# Fitting a nanobody to the helices of a putative excisionase

How do you cover a surface where oily and charged groups lie side by side? Burying hydrocarbon is favorable, but stripping water from a charge is costly unless a partner replaces it. This is the problem posed by a largely helical site on our target, a putative excisionase from Alphaproteobacteria.

The target sequence: MKALADGLGTKSMNEPYLCSVSDAAKMLGVGRTKLYDMIAKGEILSMQIGTRRLVKVASIRALIERLTGGAA

The starting nanobody: QVQLVESGGGLVQPGGSLRLSCAASGFPLEYNLMTWVRQAPGKGPEWIAVIVGNIKLHRTDSTKGRFTISRDNAKNTLYLQMTSLKPEDTALYYCAKLHVASGRLEIAYRGPGTQVTVSS

The predicted pose of the binder on its target:
């Protein structure tokens, strides 16, 4: 998993990290088509950087936390 | 072919420690969603914690702070470090590979498990 850091001379150690769509799909055990569907539904958050779409790793964490935390 | 084999269980006194291992073959652990689950007689399964990449999430409140999930990518082995063990931690412990299906986490593969018994 790769993360991008703010390179403008000001850093926050709690900044969101980004990963590729391919890596996000692997982490969730889904195909790319399903991952894009999840992005479209807002279940996974992404952003466009240049011509690349990257997934916010925090949204992957939030999804996994929600899906594991739903058991009572 | 996917295979998960747990080891490291046994009999331990209250307050003791154990480290469980889950050797995986057929897929790399690093970018796969993995969990430890325990099953005690007469109780439903309890998911202890999940791990994928650098994400670790603990699930069972009674084990939070005492049990730690971790992974060694070079050995392709998942671990559960258990400390301050209590009799209520007695259970069959197994590791499992998960996937997201139909809006929930589902077990894709599991191992046979390793028994942990905490008794005086």

Every structure and every shift in binding here is computed, with no measurement to confirm it. Numbering runs sequentially along each chain, without an antibody scheme. Each round makes swaps in the binder's recognition loops, CDR1 to CDR3, and compares the result with the parent, the best design so far.

## 1. Val100→Phe

With Val100→Phe in CDR3, the design ranks about level with the parent, which stays. Valine rests against target Leu28 and Leu67 and shares a backbone hydrogen bond with Leu28. Phenylalanine keeps only Leu67. Elsewhere, contacts appear with target Lys26 and Val57 while Gly29 is released, so gains may offset losses.

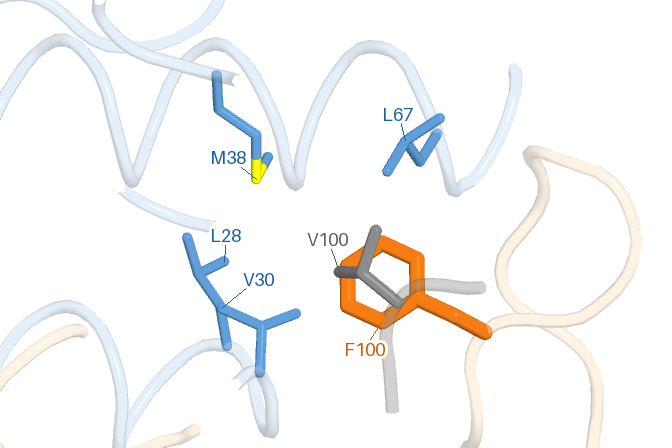
Val100→Phe, with the old side chain gray, the new one orange, and target Leu28, Val30, Met38 and Leu67 blue. Throughout, dashed lines are the polar contacts of just the one model drawn; some don't hold up in repeat predictions, and the text doesn't count them.

## 2. Leu57→Arg

Leu57→Arg in CDR2 leaves predicted binding about the same and is not kept. Leucine lies against target Ile64 and Glu65; arginine meets Glu65 and Thr68, and binder Leu33 also loses Ile64. You might expect the opposite charges to pair, but no salt bridge appears.

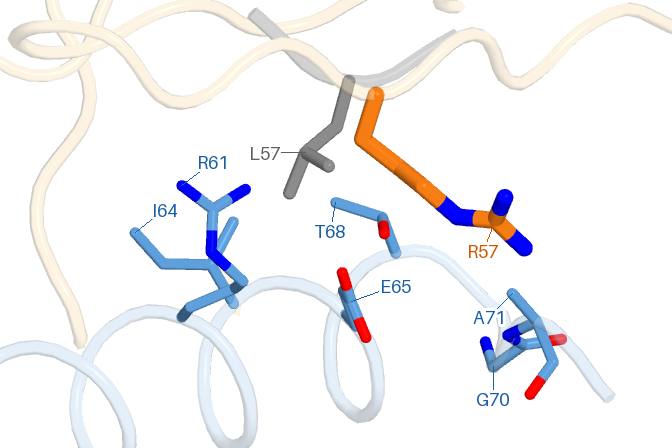
Leu57→Arg beside target Arg61, Ile64, Glu65 and Thr68.

## 3. Tyr31→Asn + Leu57→Ile

Tyr31→Asn + Leu57→Ile ranks higher and becomes the parent. In CDR1, tyrosine leans on target Met27, whereas asparagine only grazes Lys26 and Met27. In CDR2, isoleucine preserves leucine's contacts with target Ile64 and Glu65. The ring seems dispensable, and the different branching may suit the helix, but we cannot divide the credit.

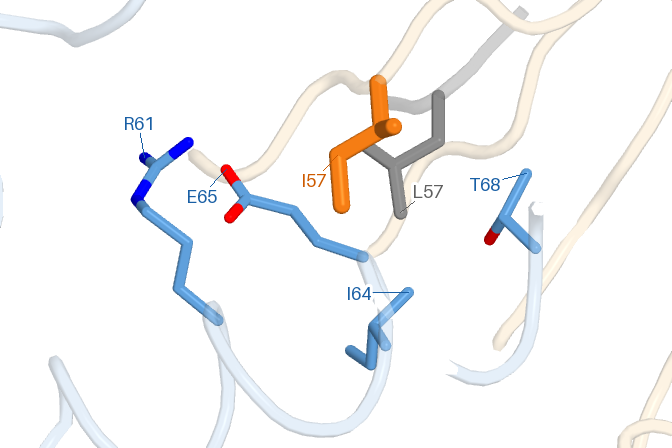
Leu57→Ile beside target Arg61, Ile64, Glu65 and Thr68.

## 4. Leu33→Trp + Gly103→Leu

Leu33→Trp + Gly103→Leu is predicted to bind far worse, so we keep the parent. There, CDR1's Leu33 sits against target Ile64 and CDR3's Gly103 brushes target Leu67. The variant cannot be placed reliably. Both swaps add bulk, which makes crowding plausible, though we have no new contacts to check.

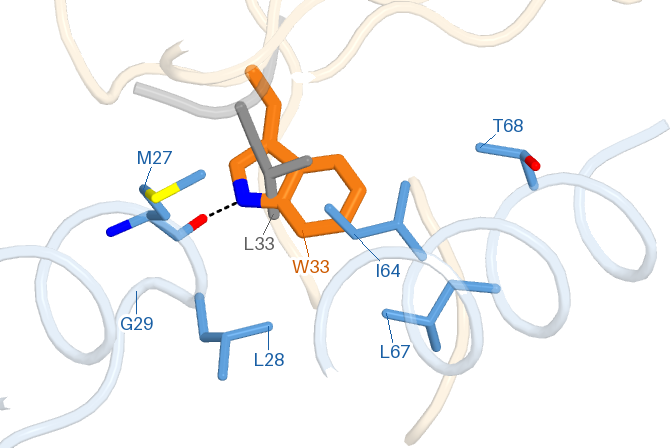
Leu33→Trp among target Met27, Leu28, Ile64 and Leu67.

## 5. Asn32→Val + Asn54→Ala

The swaps Asn32→Val + Asn54→Ala make the modelled interaction stronger, and both carry forward. CDR1 position 32 goes from no stable contact to a light touch on target Lys26. In CDR2, asparagine skims target Asn14, Glu15, Pro16 and Arg61, while alanine settles against Asn14 and Glu15. Shedding amides that lack good partners may ease burial, although neither swap is tested alone.

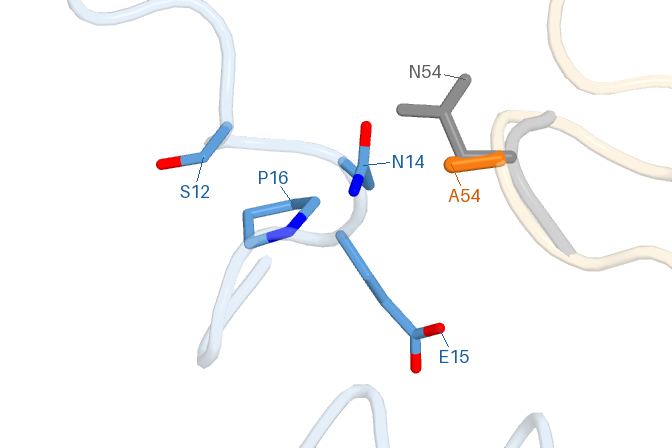
Asn54→Ala near target Ser12, Asn14, Glu15 and Pro16.

## 6. Val52→Ile

Val52→Ile in CDR2 ranks lower and is dropped. Both side chains meet target Met27, so the contacts do not explain the loss. Isoleucine is just one carbon larger, which suggests that there is little spare room here.

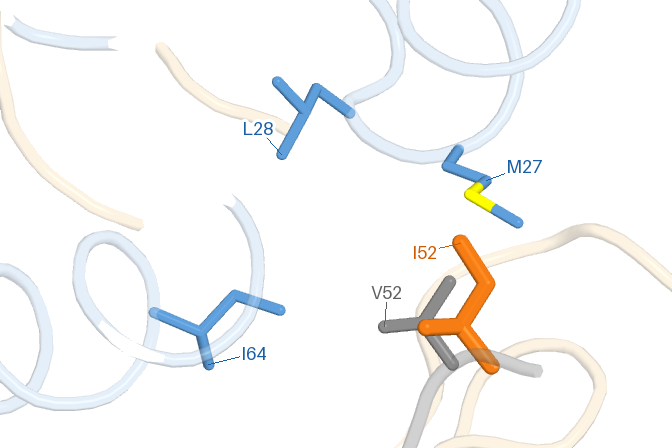
Val52→Ile with target Met27, Leu28 and Ile64.

## 7. Ile55→Ala + Leu105→His

After Ile55→Ala + Leu105→His, the modelled interaction gets much weaker, and the parent stands. CDR2's Ile55 normally nestles among target Val57, Ile60 and Arg61, while CDR3's Leu105 covers target Leu67 and Thr68. The variant has no dependable binding arrangement. Shortening one side chain and making the other polar probably erodes hydrophobic packing along this helix, but either swap could dominate.

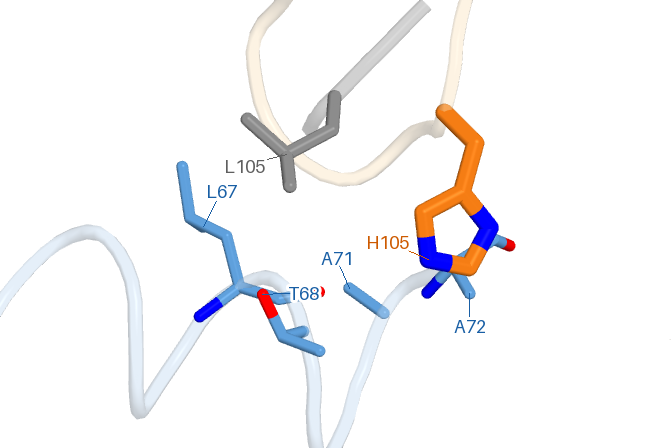
Leu105→His, laid onto the earlier design's pose, near target Leu67, Thr68, Ala71 and Ala72.

## 8. Leu33→Glu

Leu33→Glu ranks far lower and is discarded. In the current parent, this CDR1 leucine touches target Met27, Leu28 and Ile64; with glutamate, the binder's placement becomes uncertain. Here a single swap is responsible. The likely reason is that a carboxylate must give up water in a nonpolar patch that offers nothing in return.

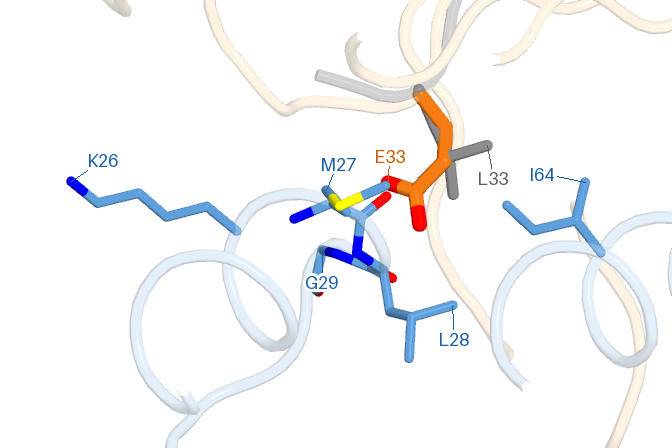
Leu33→Glu facing target Lys26, Met27, Leu28 and Ile64.

## 9. Asn31→Lys + Gly103→Trp

Asn31→Lys + Gly103→Trp is predicted to bind about as well as the parent, which we retain. Binder Asn31 by now rests on target Met27. Lysine reaches target Asp23 and Lys26, forming a salt bridge with Asp23 and a backbone hydrogen bond with Met27, while binder Arg59 loses its packing against target Thr68.

Tryptophan, like glycine, only brushes target Leu67. Position 103 apparently accepts bulk, which points suspicion in round 4 toward Leu33→Trp.

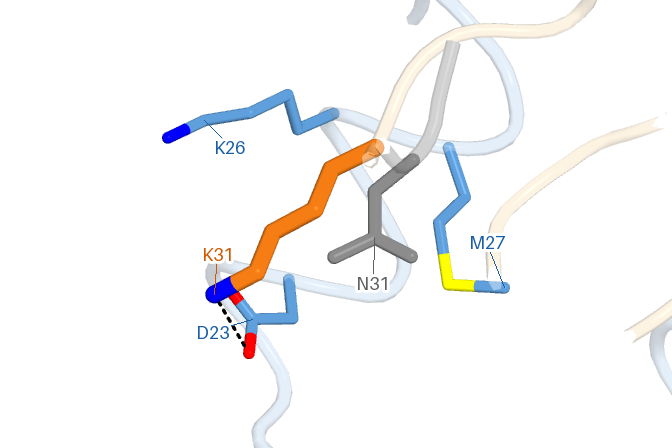
Asn31→Lys beside target Asp23, Lys26 and Met27.

## 10. Lys56→Ile

Lys56→Ile in CDR2 hardly moves the ranking, and lysine stays. Either residue makes only glancing contact with target Arg61. Removing a positive charge near arginine might sound helpful, but this side chain seems too little engaged to matter.

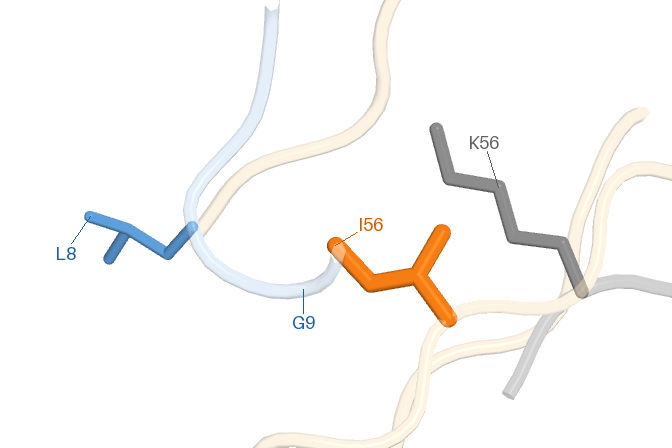
Lys56→Ile with target Leu8 and Gly9.

## 11. Asn31→Ile

With Asn31→Ile, the modelled interaction holds steady and the parent is unchanged. Where asparagine rests on target Met27, isoleucine contacts Asp23 and Lys26 and bonds to Met27 through the backbone. Binder Leu33 meanwhile loses target Leu28. As with lysine, reaching more of the target brings no net gain.

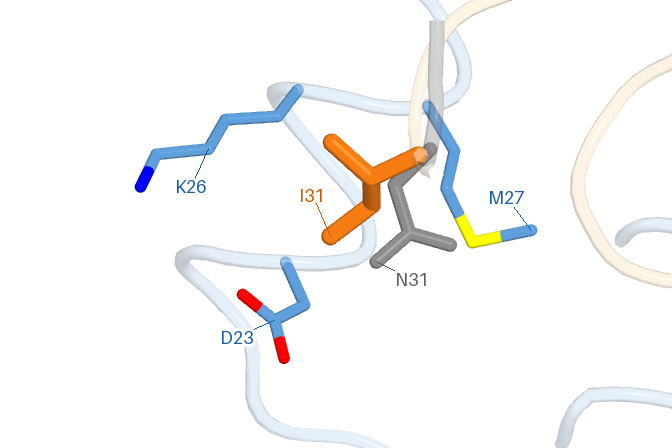
Asn31→Ile beside target Asp23, Lys26 and Met27.

## 12. Val52→Tyr + Gly103→Phe

Val52→Tyr + Gly103→Phe ranks far below the parent, and neither swap survives. We go from valine against target Met27 and glycine skimming target Leu67 to a complex with no trustworthy geometry. Since even isoleucine is unfavorable at 52, while a variant with tryptophan at 103 holds level, crowding by tyrosine is the likelier cause.

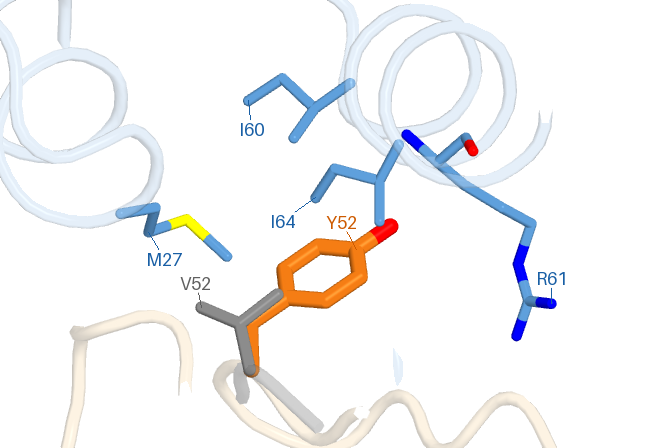
Val52→Tyr among target Met27, Ile60, Arg61 and Ile64.

## 13. Ser102→Gly

Ser102→Gly in CDR3 makes no appreciable difference to predicted binding, so serine remains. Neither residue keeps in contact with the target, and any flexibility that glycine adds has no evident effect.

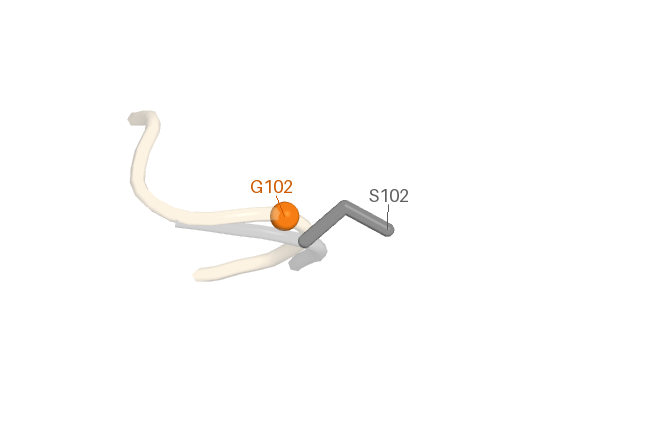
Ser102→Gly, with no target residue close enough to draw.

## 14. His99→Asn

His99→Asn in CDR3 is predicted to bind better, giving us a new parent. Both residues lie against target Gly29, and the differences appear elsewhere. In the binder's framework, Val37 and Pro45 gain target Ala72, and Trp47 gains target Thr68, although binder Leu33 loses target Leu28. Perhaps the smaller side chain lets the target's tail settle against the framework.

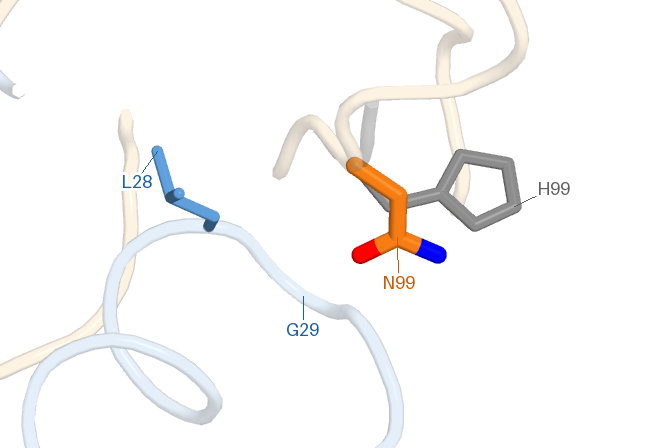
His99→Asn next to target Leu28 and Gly29.

## 15. Ile107→Leu

Ile107→Leu in CDR3 ranks alongside the parent and is set aside. Neither isomer has a lasting contact with the target, consistent with a conservative change outside the interface.

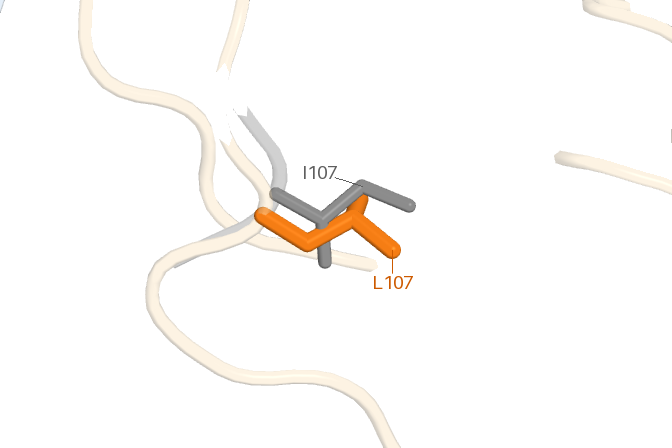
Ile107→Leu, with no target residue near enough to show.

## 16. Lys56→Ile

Lys56→Ile, now on the updated parent, again leaves the modelled interaction much as it was and is not adopted. Both residues hydrogen-bond to target Arg61 through their backbone, which needs no particular side chain. Binder Arg59 loses its bond to the backbone of target Thr68 without an apparent net cost.

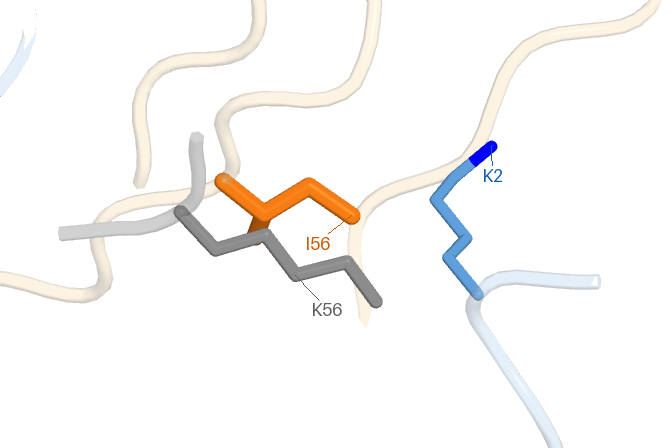
Lys56→Ile with target Lys2.

## 17. Asn31→Phe + Asn99→Ser

Asn31→Phe + Asn99→Ser is predicted to bind much worse, so both asparagines stay. Locally, little explains it: position 31 keeps its backbone bond to target Met27 and adds packing there, and position 99 still meets target Gly29. Farther away, binder Val37 loses target Ala72, and binder Trp47 loses target Ala71 and a hydrogen bond to the Gly70 backbone. As in round 14, the outcome may reflect how the tail sits, but we cannot assign it to either swap.

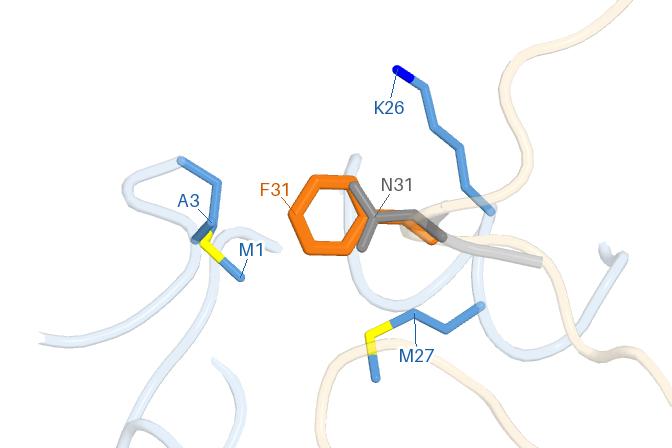
Asn31→Phe with target Met1, Ala3, Lys26 and Met27.

## 18. Leu29→Ile

With Leu29→Ile in CDR1, the modelled interaction gets stronger, and this design takes over as parent. Neither residue holds a contact with the target, but binder Leu33 regains target Leu28. The effect is presumably indirect, with the new branching adjusting how the loop presents Leu33.

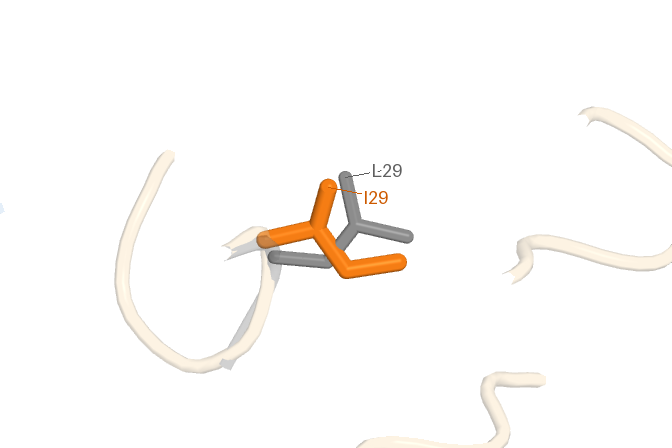
Leu29→Ile, with no target residue within drawing range.

## 19. Leu33→Thr + Ile55→Val

Leu33→Thr + Ile55→Val ranks lower, leaving the parent in place. Threonine still hydrogen-bonds to the backbone of target Met27 but gives up leucine's packing against Leu28 and Ile64. Valine keeps target Arg61 and picks up Glu15, yet loses Val57 and Ile60. Binder Val32 also leaves target Lys26. Both shorter side chains withdraw from nonpolar surface, so both may contribute.

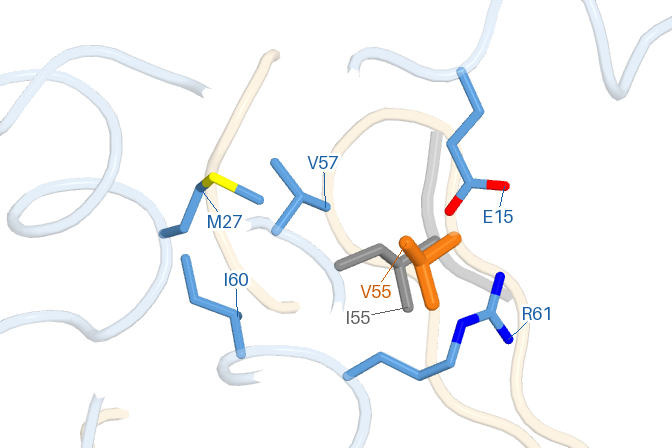
Ile55→Val among target Glu15, Val57, Ile60 and Arg61.

## What this target wants from a binder

The best design comes from round 18 and carries Leu29→Ile + Tyr31→Asn + Asn32→Val + Asn54→Ala + Leu57→Ile + His99→Asn. It ranks far higher than the start, and its interface is predicted with confidence.

Its sequence: QVQLVESGGGLVQPGGSLRLSCAASGFPIENVLMTWVRQAPGKGPEWIAVIVGAIKIHRTDSTKGRFTISRDNAKNTLYLQMTSLKPEDTALYYCAKLNVASGRLEIAYRGPGTQVTVSS

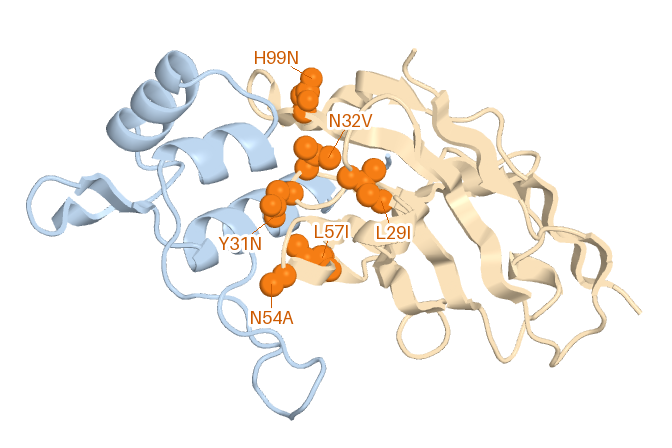
The final complex, with the target pale blue, the binder pale orange, and side chains that differ from the start as orange spheres.

The predictions favor a core of medium-sized aliphatic side chains. Binder Leu33 covers target Leu28 and Ile64, and binder Val52 fits target Met27. Along the target's last helix, binder Ile55 meets Val57, Ile60 and Arg61; binder Val50 and Ile57 meet Ile64; and binder Val100 and Leu105 meet Leu67.

The hydrogen bonds rely mostly on backbone. Binder Leu33, Val100, Lys56 and Pro45 bond to target Met27, Leu28, Arg61 and Ala72, respectively. Binder Arg59 bonds to target Thr68, and framework Trp47 supports target Thr68 and Ala72.

Around that core, the favored binder residues are compact: Val32, Ala54 and Asn99, with Ile29 apparently helping from behind. The side chains tried at 56, 102, 103 and 107 bring no predicted gain, nor does the variant with a salt bridge from 31. Above all, the predictions argue against negative charge at 33 and extra bulk at 52. Paired swaps also counsel caution about resizing Leu33, shortening Ile55, making position 105 polar, or combining Phe31 with Ser99.